Client: How does a binder grip a surface that is largely nonpolar, with few charges to pair with? The target is a lytic transglycosylase domain-containing protein from Acetobacteraceae.

Target sequence: MSIPYLACMLTVSTAFGLPPRVLPAIQAVEGGKPGMESVNKNDSKDLGVMQINTLWVPVFSAKIGMKPEEIYKNLVEKPCFNIAIAGAIMKIYIDEAKGDIIKAIGYYHSHTPALSAQYQLRVARAAARLFAAIAPASSPSPSPSPSPSSSPAMVAAR

Starting minibinder: DDDDVELGGLSKEERKFIRKLARLFGPKRPMRKFVRKLRGFSPEEFYLWSQWRYDAKQKGLTFEELAEDRKDLTREERRLLRRFAREFDGDDDD

Here is the predicted structure of the unmutated complex.
Amino acid sequence: MSIPYLACMLTVSTAFGLPPRVLPAIQAVEGGKPGMESVNKNDSKDLGVMQINTLWVPVFSAKIGMKPEEIYKNLVEKPCFNIAIAGAIMKIYIDEAKGDIIKAIGYYHSHTPALSAQYQLRVARAAARLFAAIAPASSPSPSPSPSPSSSPAMVAAR
Amino acid sequence: DDDDVELGGLSKEERKFIRKLARLFGPKRPMRKFVRKLRGFSPEEFYLWSQWRYDAKQKGLTFEELAEDRKDLTREERRLLRRFAREFDGDDDD
């Protein structure tokens, strides 16, 4: 099993009451790395391991009392700091979605319904791929995974 | 505490920051006692513990009640979940 920063992600998930697959799956979809700054069309940037948008910087500066430039730098350079902020963001989105974790996952990418739904599917596929080795491969938990009506998805290769 | 490496290499600073954020945004339960009990878990055990704690919380169940409720667990999974019940169900500390 090769999930980067797994201990931090599980610790953060425990602290925020998140399902343990969510943060690792989002990271796999986002592909972020320490030092990474990805420029968006609206002049914002996505920072670091979890590709956290810079629009969050003033929000967390106000809540934590840390200067915005320090939050920015730490989001870029410190993986576990970044992941912890992503956990807090997911908690905020879960509250917004009234406990619907799947909808909250989509919000991590976009509040636009079509983009949110596409992102939800990408994250679900990443979670299944990443965690197949930990969970016995043929023993799926009754998670809110994709509907089995799309079987046989294993044949689709694509 | 010389425990920061045992929980997957988290520094004391990282653990303190996570606890601070959880206090500000997360559930009211302090994480410190979970970290201490989770020390020494393999990544697989920690993952399963995290998943089953989430599942139990969604249903309002203890770990022992979840072990009885879930008919889809393998024998090994049920044995592990009952170990978690012994270690965590009676310790609903702050």

Consultant: Mostly by matching its shape and shielding it from water. All structures and binding changes described here are predictions, with no measurement behind them. Each round is compared with the current lead, initially the starting design.

Client: What happens with the binder mutations F25L and S50F together?

Consultant: Phe25, in helix 1, touches target Phe60, Lys63, Ala88 and Ile92; Ser50, in helix 3, meets target Pro20. The pair scores far below the start, with no reliable bound arrangement. Lost packing or new crowding could be responsible.

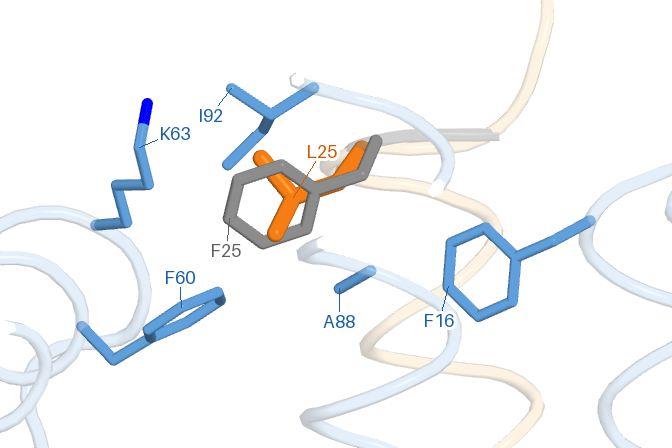
F25L beside target Phe60, Lys63, Ala88 and Ile92, with the old side chain gray, the new one orange and target residues blue. The close-ups each come from a single predicted structure, whose polar contacts are dashed; only those that persist from model to model count as bonds in the text.

Client: And F34W?

Consultant: Phe34, in helix 2, only grazes target Thr14. Tryptophan scores far above it and gives us a new lead. Trp34 rests against target Thr11 and Thr14, so the larger ring probably spans a gap to the threonine methyl groups.

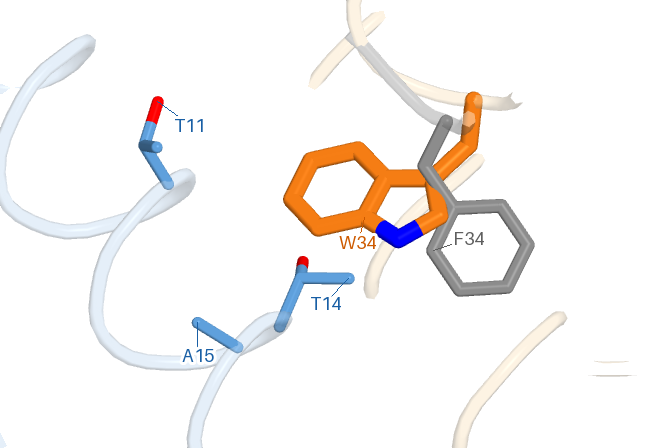
F34W with target Thr11, Thr14 and Ala15.

Client: What about L10V with Y54N?

Consultant: The binder's loop residue Leu10 contacts target Ala7, Cys8, Thr11 and Cys80, while Tyr54 in helix 3 covers target Gly17, Leu18 and Pro19. This variant scores far below the current lead and cannot be placed confidently. Both side chains shrink, plausibly uncovering nonpolar surface.

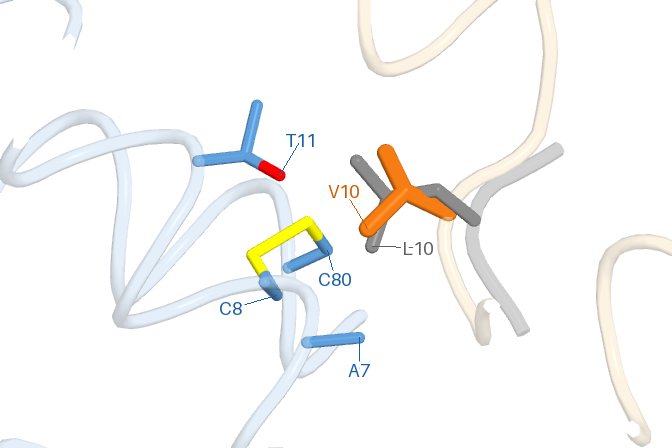
L10V near target Ala7, Cys8, Thr11 and Cys80.

Client: How does Y54F fare?

Consultant: It removes the hydroxyl from the ring covering that target loop, and it scores below the current lead. Phe54 keeps the loop contacts and adds target Ile101, so the contacts leave the drop unexplained.

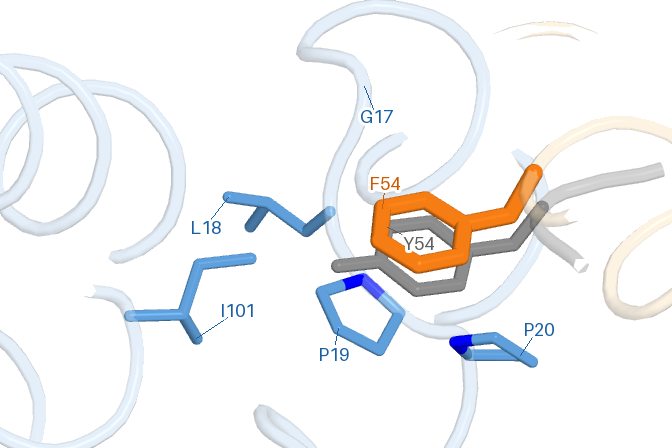
Y54F against target Gly17, Leu18, Pro19 and Ile101.

Client: What does G8F do?

Consultant: Gly8, in a binder loop, hardly reaches target Ala7. The mutation scores above the current lead and is kept. Phe8 leans on that alanine, and binder Trp34 gains target Ala15. Extra nonpolar burial is a likely reason.

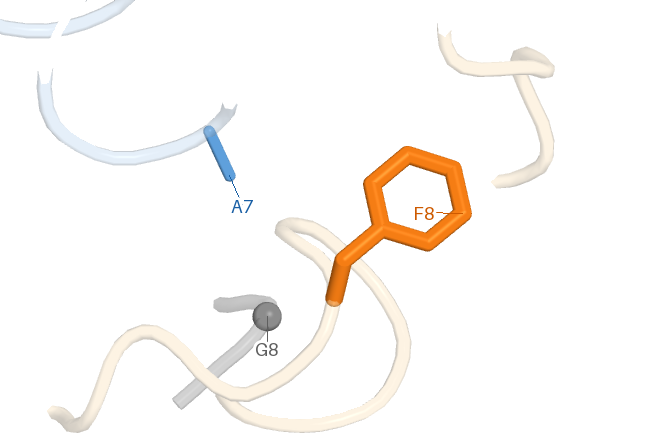
G8F beside target Ala7.

Client: And E45R with F46L?

Consultant: Both lie in helix 3, where Glu45 has no lasting target contact and Phe46 touches the target's Leu10. Together they score far below the current lead, and no dependable complex emerges. Losing the ring may be costly, but the charge reversal could also matter.

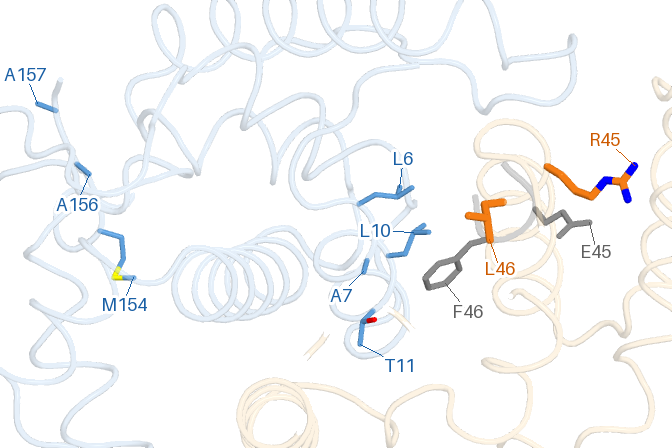
F46L and E45R with target Leu6, Ala7, Leu10 and Thr11.

Client: What about E44D?

Consultant: In the current lead, Glu44 of helix 3 touches target Met1. Aspartate scores about level and is not adopted. It merely brushes target Ile134, suggesting that this acid's length matters little.

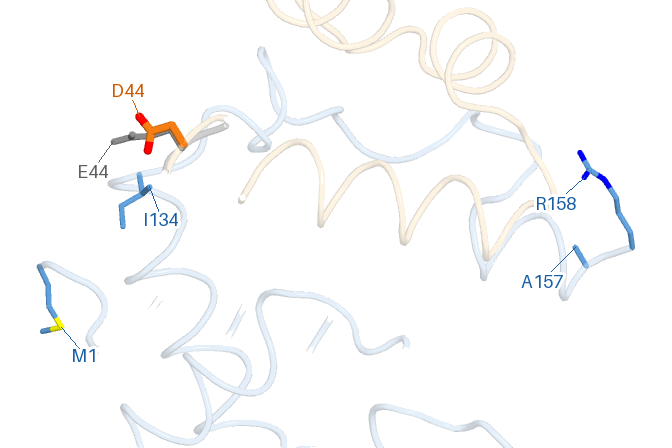
E44D near target Met1 and Ile134.

Client: And L80R?

Consultant: Leu80, in helix 5, makes no persistent contact with the target. The variant scores about the same, so leucine stays. Arg80 makes none either, as expected outside the interface.

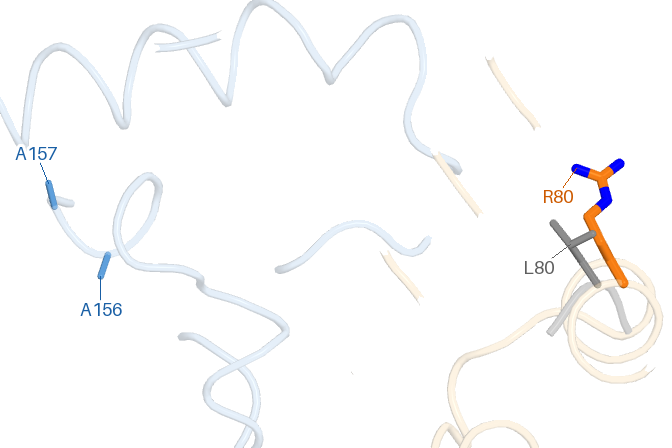
L80R with target Ala156 and Ala157.

Client: What comes of L21P?

Consultant: Leu21 in helix 1 nestles against target Phe16, Ala84 and Ile85. Proline scores below the current lead. It loses target Phe16, while binder Phe17 leaves target Ile64, Ala84 and Ile85 and gains Lys78. Proline lacks the backbone hydrogen that helical bonding needs, so it may disturb its neighbours too.

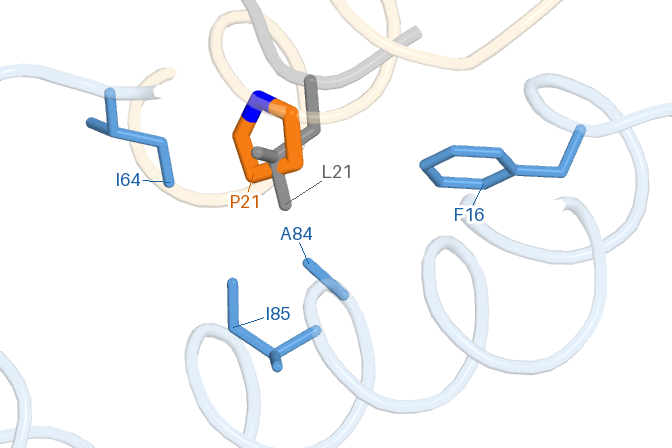
L21P among target Phe16, Ile64, Ala84 and Ile85.

Client: How about S50M?

Consultant: Ser50 sits against target Pro20. With methionine the design scores far below the current lead, and its placement becomes uncertain. There is probably too little room for a large side chain, which would also fit the round containing S50F.

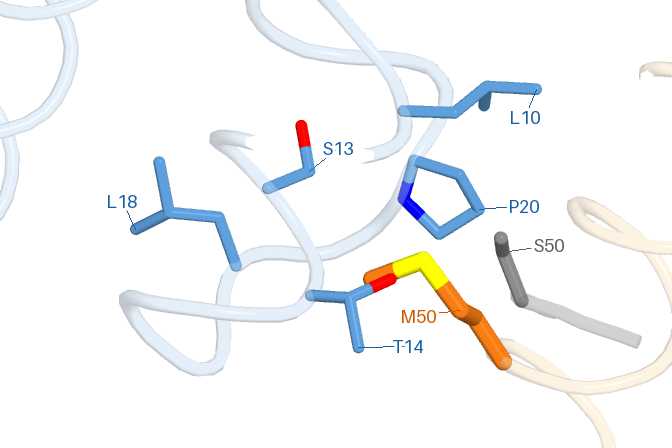
S50M overlaid on the earlier design's pose, near target Leu10, Thr14, Leu18 and Pro20.

Client: And L24A?

Consultant: Leu24, in helix 1, contacts target Ile64. Alanine scores on a par with it, leaving the lead unchanged. Ala24 just skims target Lys63 and Ile64, but binder Leu21 picks up target Phe60 and Ile64, perhaps compensating.

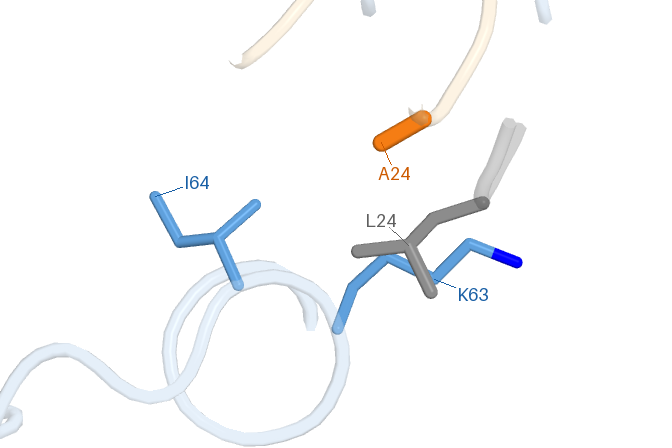
L24A beside target Lys63 and Ile64.

Client: What about L24W with Y54H?

Consultant: These replace the leucine on target Ile64 and the tyrosine over target Gly17 to Pro19. The combination scores below the current lead. Trp24 only grazes target Lys63, His54 shifts to target Pro19 and Pro20, and binder Tyr47 loses its packing against target Arg21. The smaller, more polar histidine may cover the loop poorly, though tryptophan could share the blame.

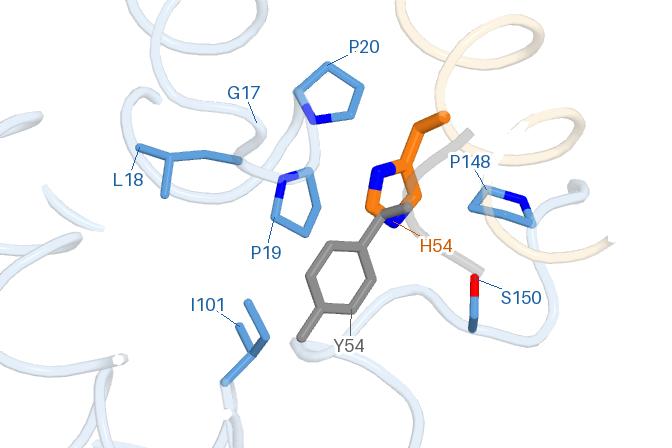
Y54H with target Gly17, Leu18, Pro19 and Pro20.

Client: How does P27L fare?

Consultant: Pro27, in the loop after helix 1, touches target Phe16. Scoring above the current lead, this variant takes its place. Leu27 keeps that contact and reaches target Lys91, while binder Leu21 gains target Phe60, Ile64 and Ala88. Broader nonpolar packing seems to outweigh the lost hydrogen bond from binder Lys20 to the backbone of target Ile64.

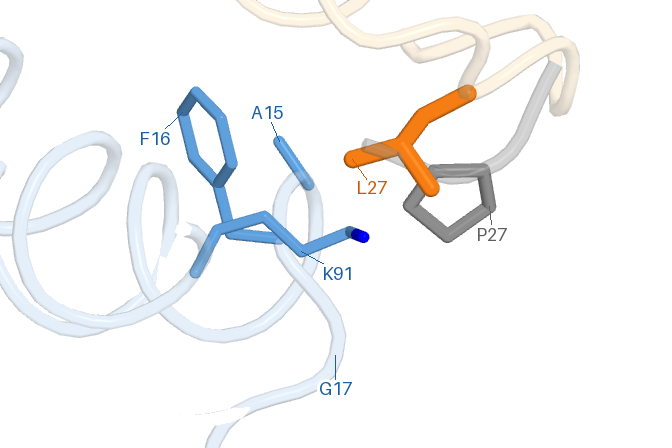
P27L near target Phe16 and Lys91.

Client: And L7F with R29V?

Consultant: Both are loop positions: Leu7 lightly brushes target Ala7 and Thr11, and Arg29 has no steady partner on the target. The pair scores above the current lead, and both are carried forward. Val29 settles on target Ala15, Phe7 remains marginal, and binder Phe8 loses its packing on target Ala7. Valine against alanine is a plausible explanation, but neither mutation is tested alone.

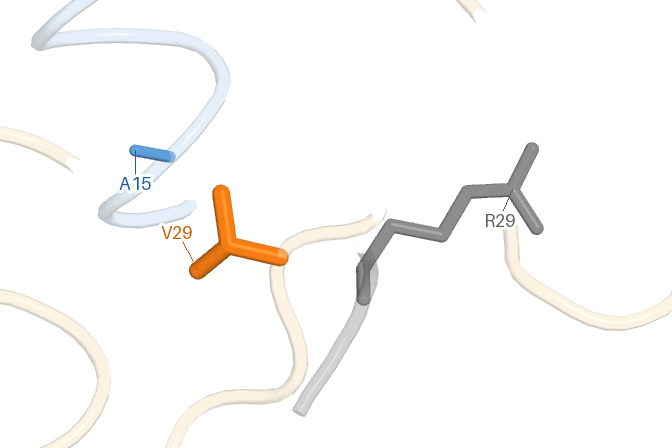
R29V beside target Ala15.

Client: What about R53Y with Y54V?

Consultant: In helix 3, Arg53 touches target Thr14, and Tyr54 covers target Gly17 to Pro19. The result scores roughly even with the current lead, which stands. Tyr53 keeps the threonine contact, Val54 loses the proline, and binder Ser50 gains a hydrogen bond to target Thr14. Gains may offset losses, so Tyr54 appears replaceable in this setting.

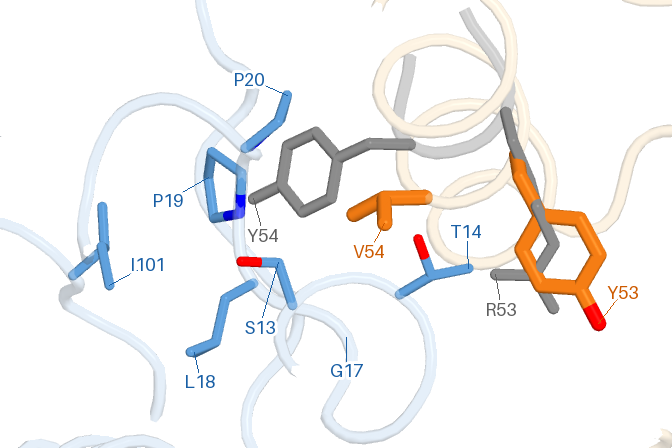
Y54V and R53Y with target Thr14, Gly17, Leu18 and Pro19.

Client: What does F25L do by itself?

Consultant: Phe25 now contacts target Phe16, Phe60, Lys63, Ala88 and Ile92. Leucine scores about the same and is not kept. It meets target Phe16, Ala88 and Lys91, apparently an adequate alternative. That points toward S50F as the trouble in the first round, although the lead has since changed.

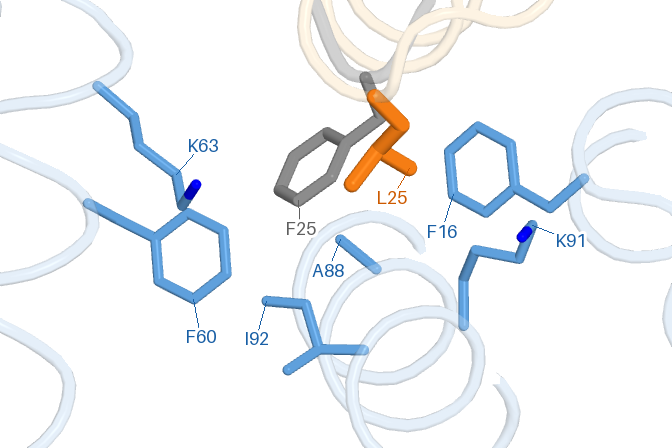
F25L among target Phe16, Phe60, Ala88 and Lys91.

Client: And F25M?

Consultant: Replacing the same ring in the same pocket, methionine scores neither clearly above nor below the current lead, so Phe25 remains. Met25 touches target Phe16, Lys63, Ala88, Lys91 and Ile92. The pocket seems to accept various sizeable nonpolar groups.

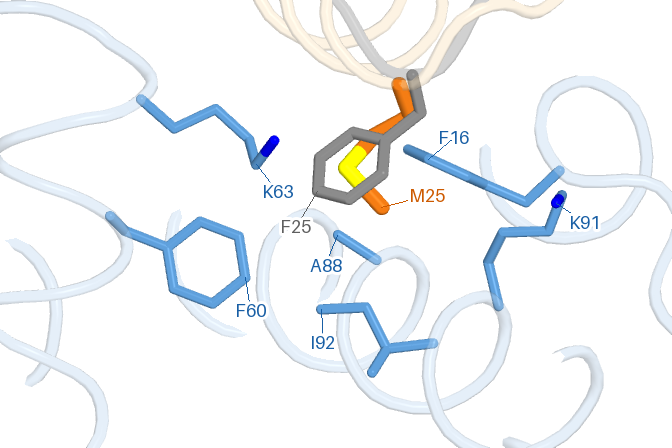
F25M among target Phe16, Lys63, Ala88, Lys91 and Ile92.

Client: How about F17L?

Consultant: Phe17, in helix 1, lies against target Ile64, Phe81 and Ala84. The variant scores about level, and the lead holds. Leu17 retains only target Phe81, suggesting that the ring's other contacts add little.

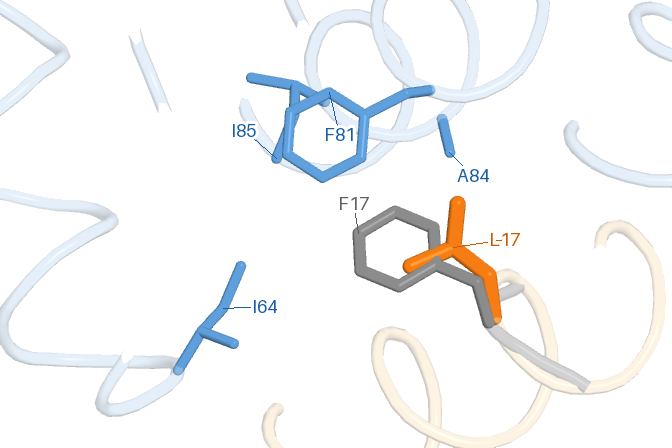
F17L near target Ile64, Phe81, Ala84 and Ile85.

Client: Which design ranks highest overall?

Consultant: The one carrying L7F, G8F, P27L, R29V and F34W. It scores far above the start, and its interface is predicted with confidence.

Its sequence: DDDDVEFFGLSKEERKFIRKLARLFGLKVPMRKWVRKLRGFSPEEFYLWSQWRYDAKQKGLTFEELAEDRKDLTREERRLLRRFAREFDGDDDD

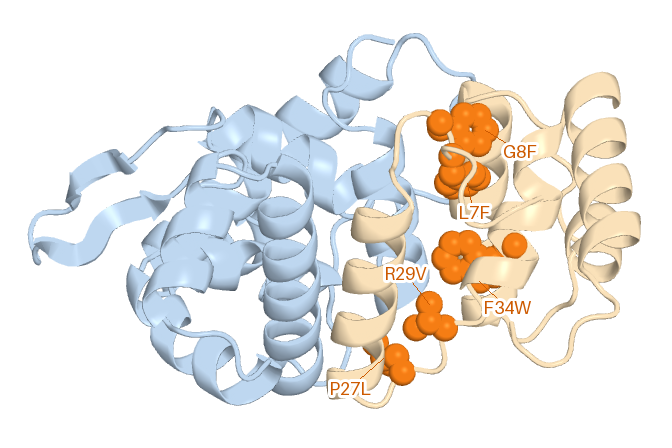
The whole final complex, with the target pale blue, the binder pale orange and side chains that differ from the start as orange spheres.

Client: So what does this target want from a binder?

Consultant: The predictions favor broad nonpolar coverage, with side chains sized to each spot. The clearest single gain is tryptophan at binder position 34, by target Thr14. They also favor leucine at 27, against target Phe16 and Lys91, and phenylalanine at 8, although its contact does not persist. Binder Phe7 and Val29 are supported only as a pair.

In helix 1, binder Leu21 fills the patch around target Phe16, Ala84 and Ile85. Its neighbours are more forgiving: position 25 takes phenylalanine, leucine or methionine, 17 takes phenylalanine or leucine, and 24 tolerates alanine.

In helix 3, the predictions favor a small serine at 50, beside target Pro20, and tyrosine over phenylalanine at 54. Binder Phe46 is prudent to keep, as is Leu10 in the binder's first loop, though each is changed only alongside another residue. Binder Tyr47 hydrogen-bonds to target Arg21 in the model but is never varied.

What the predictions argue against is bulk at 50, proline at 21, and shrinking positions 10 and 54 together. The swaps tried at 44 and 80 offer no predicted benefit.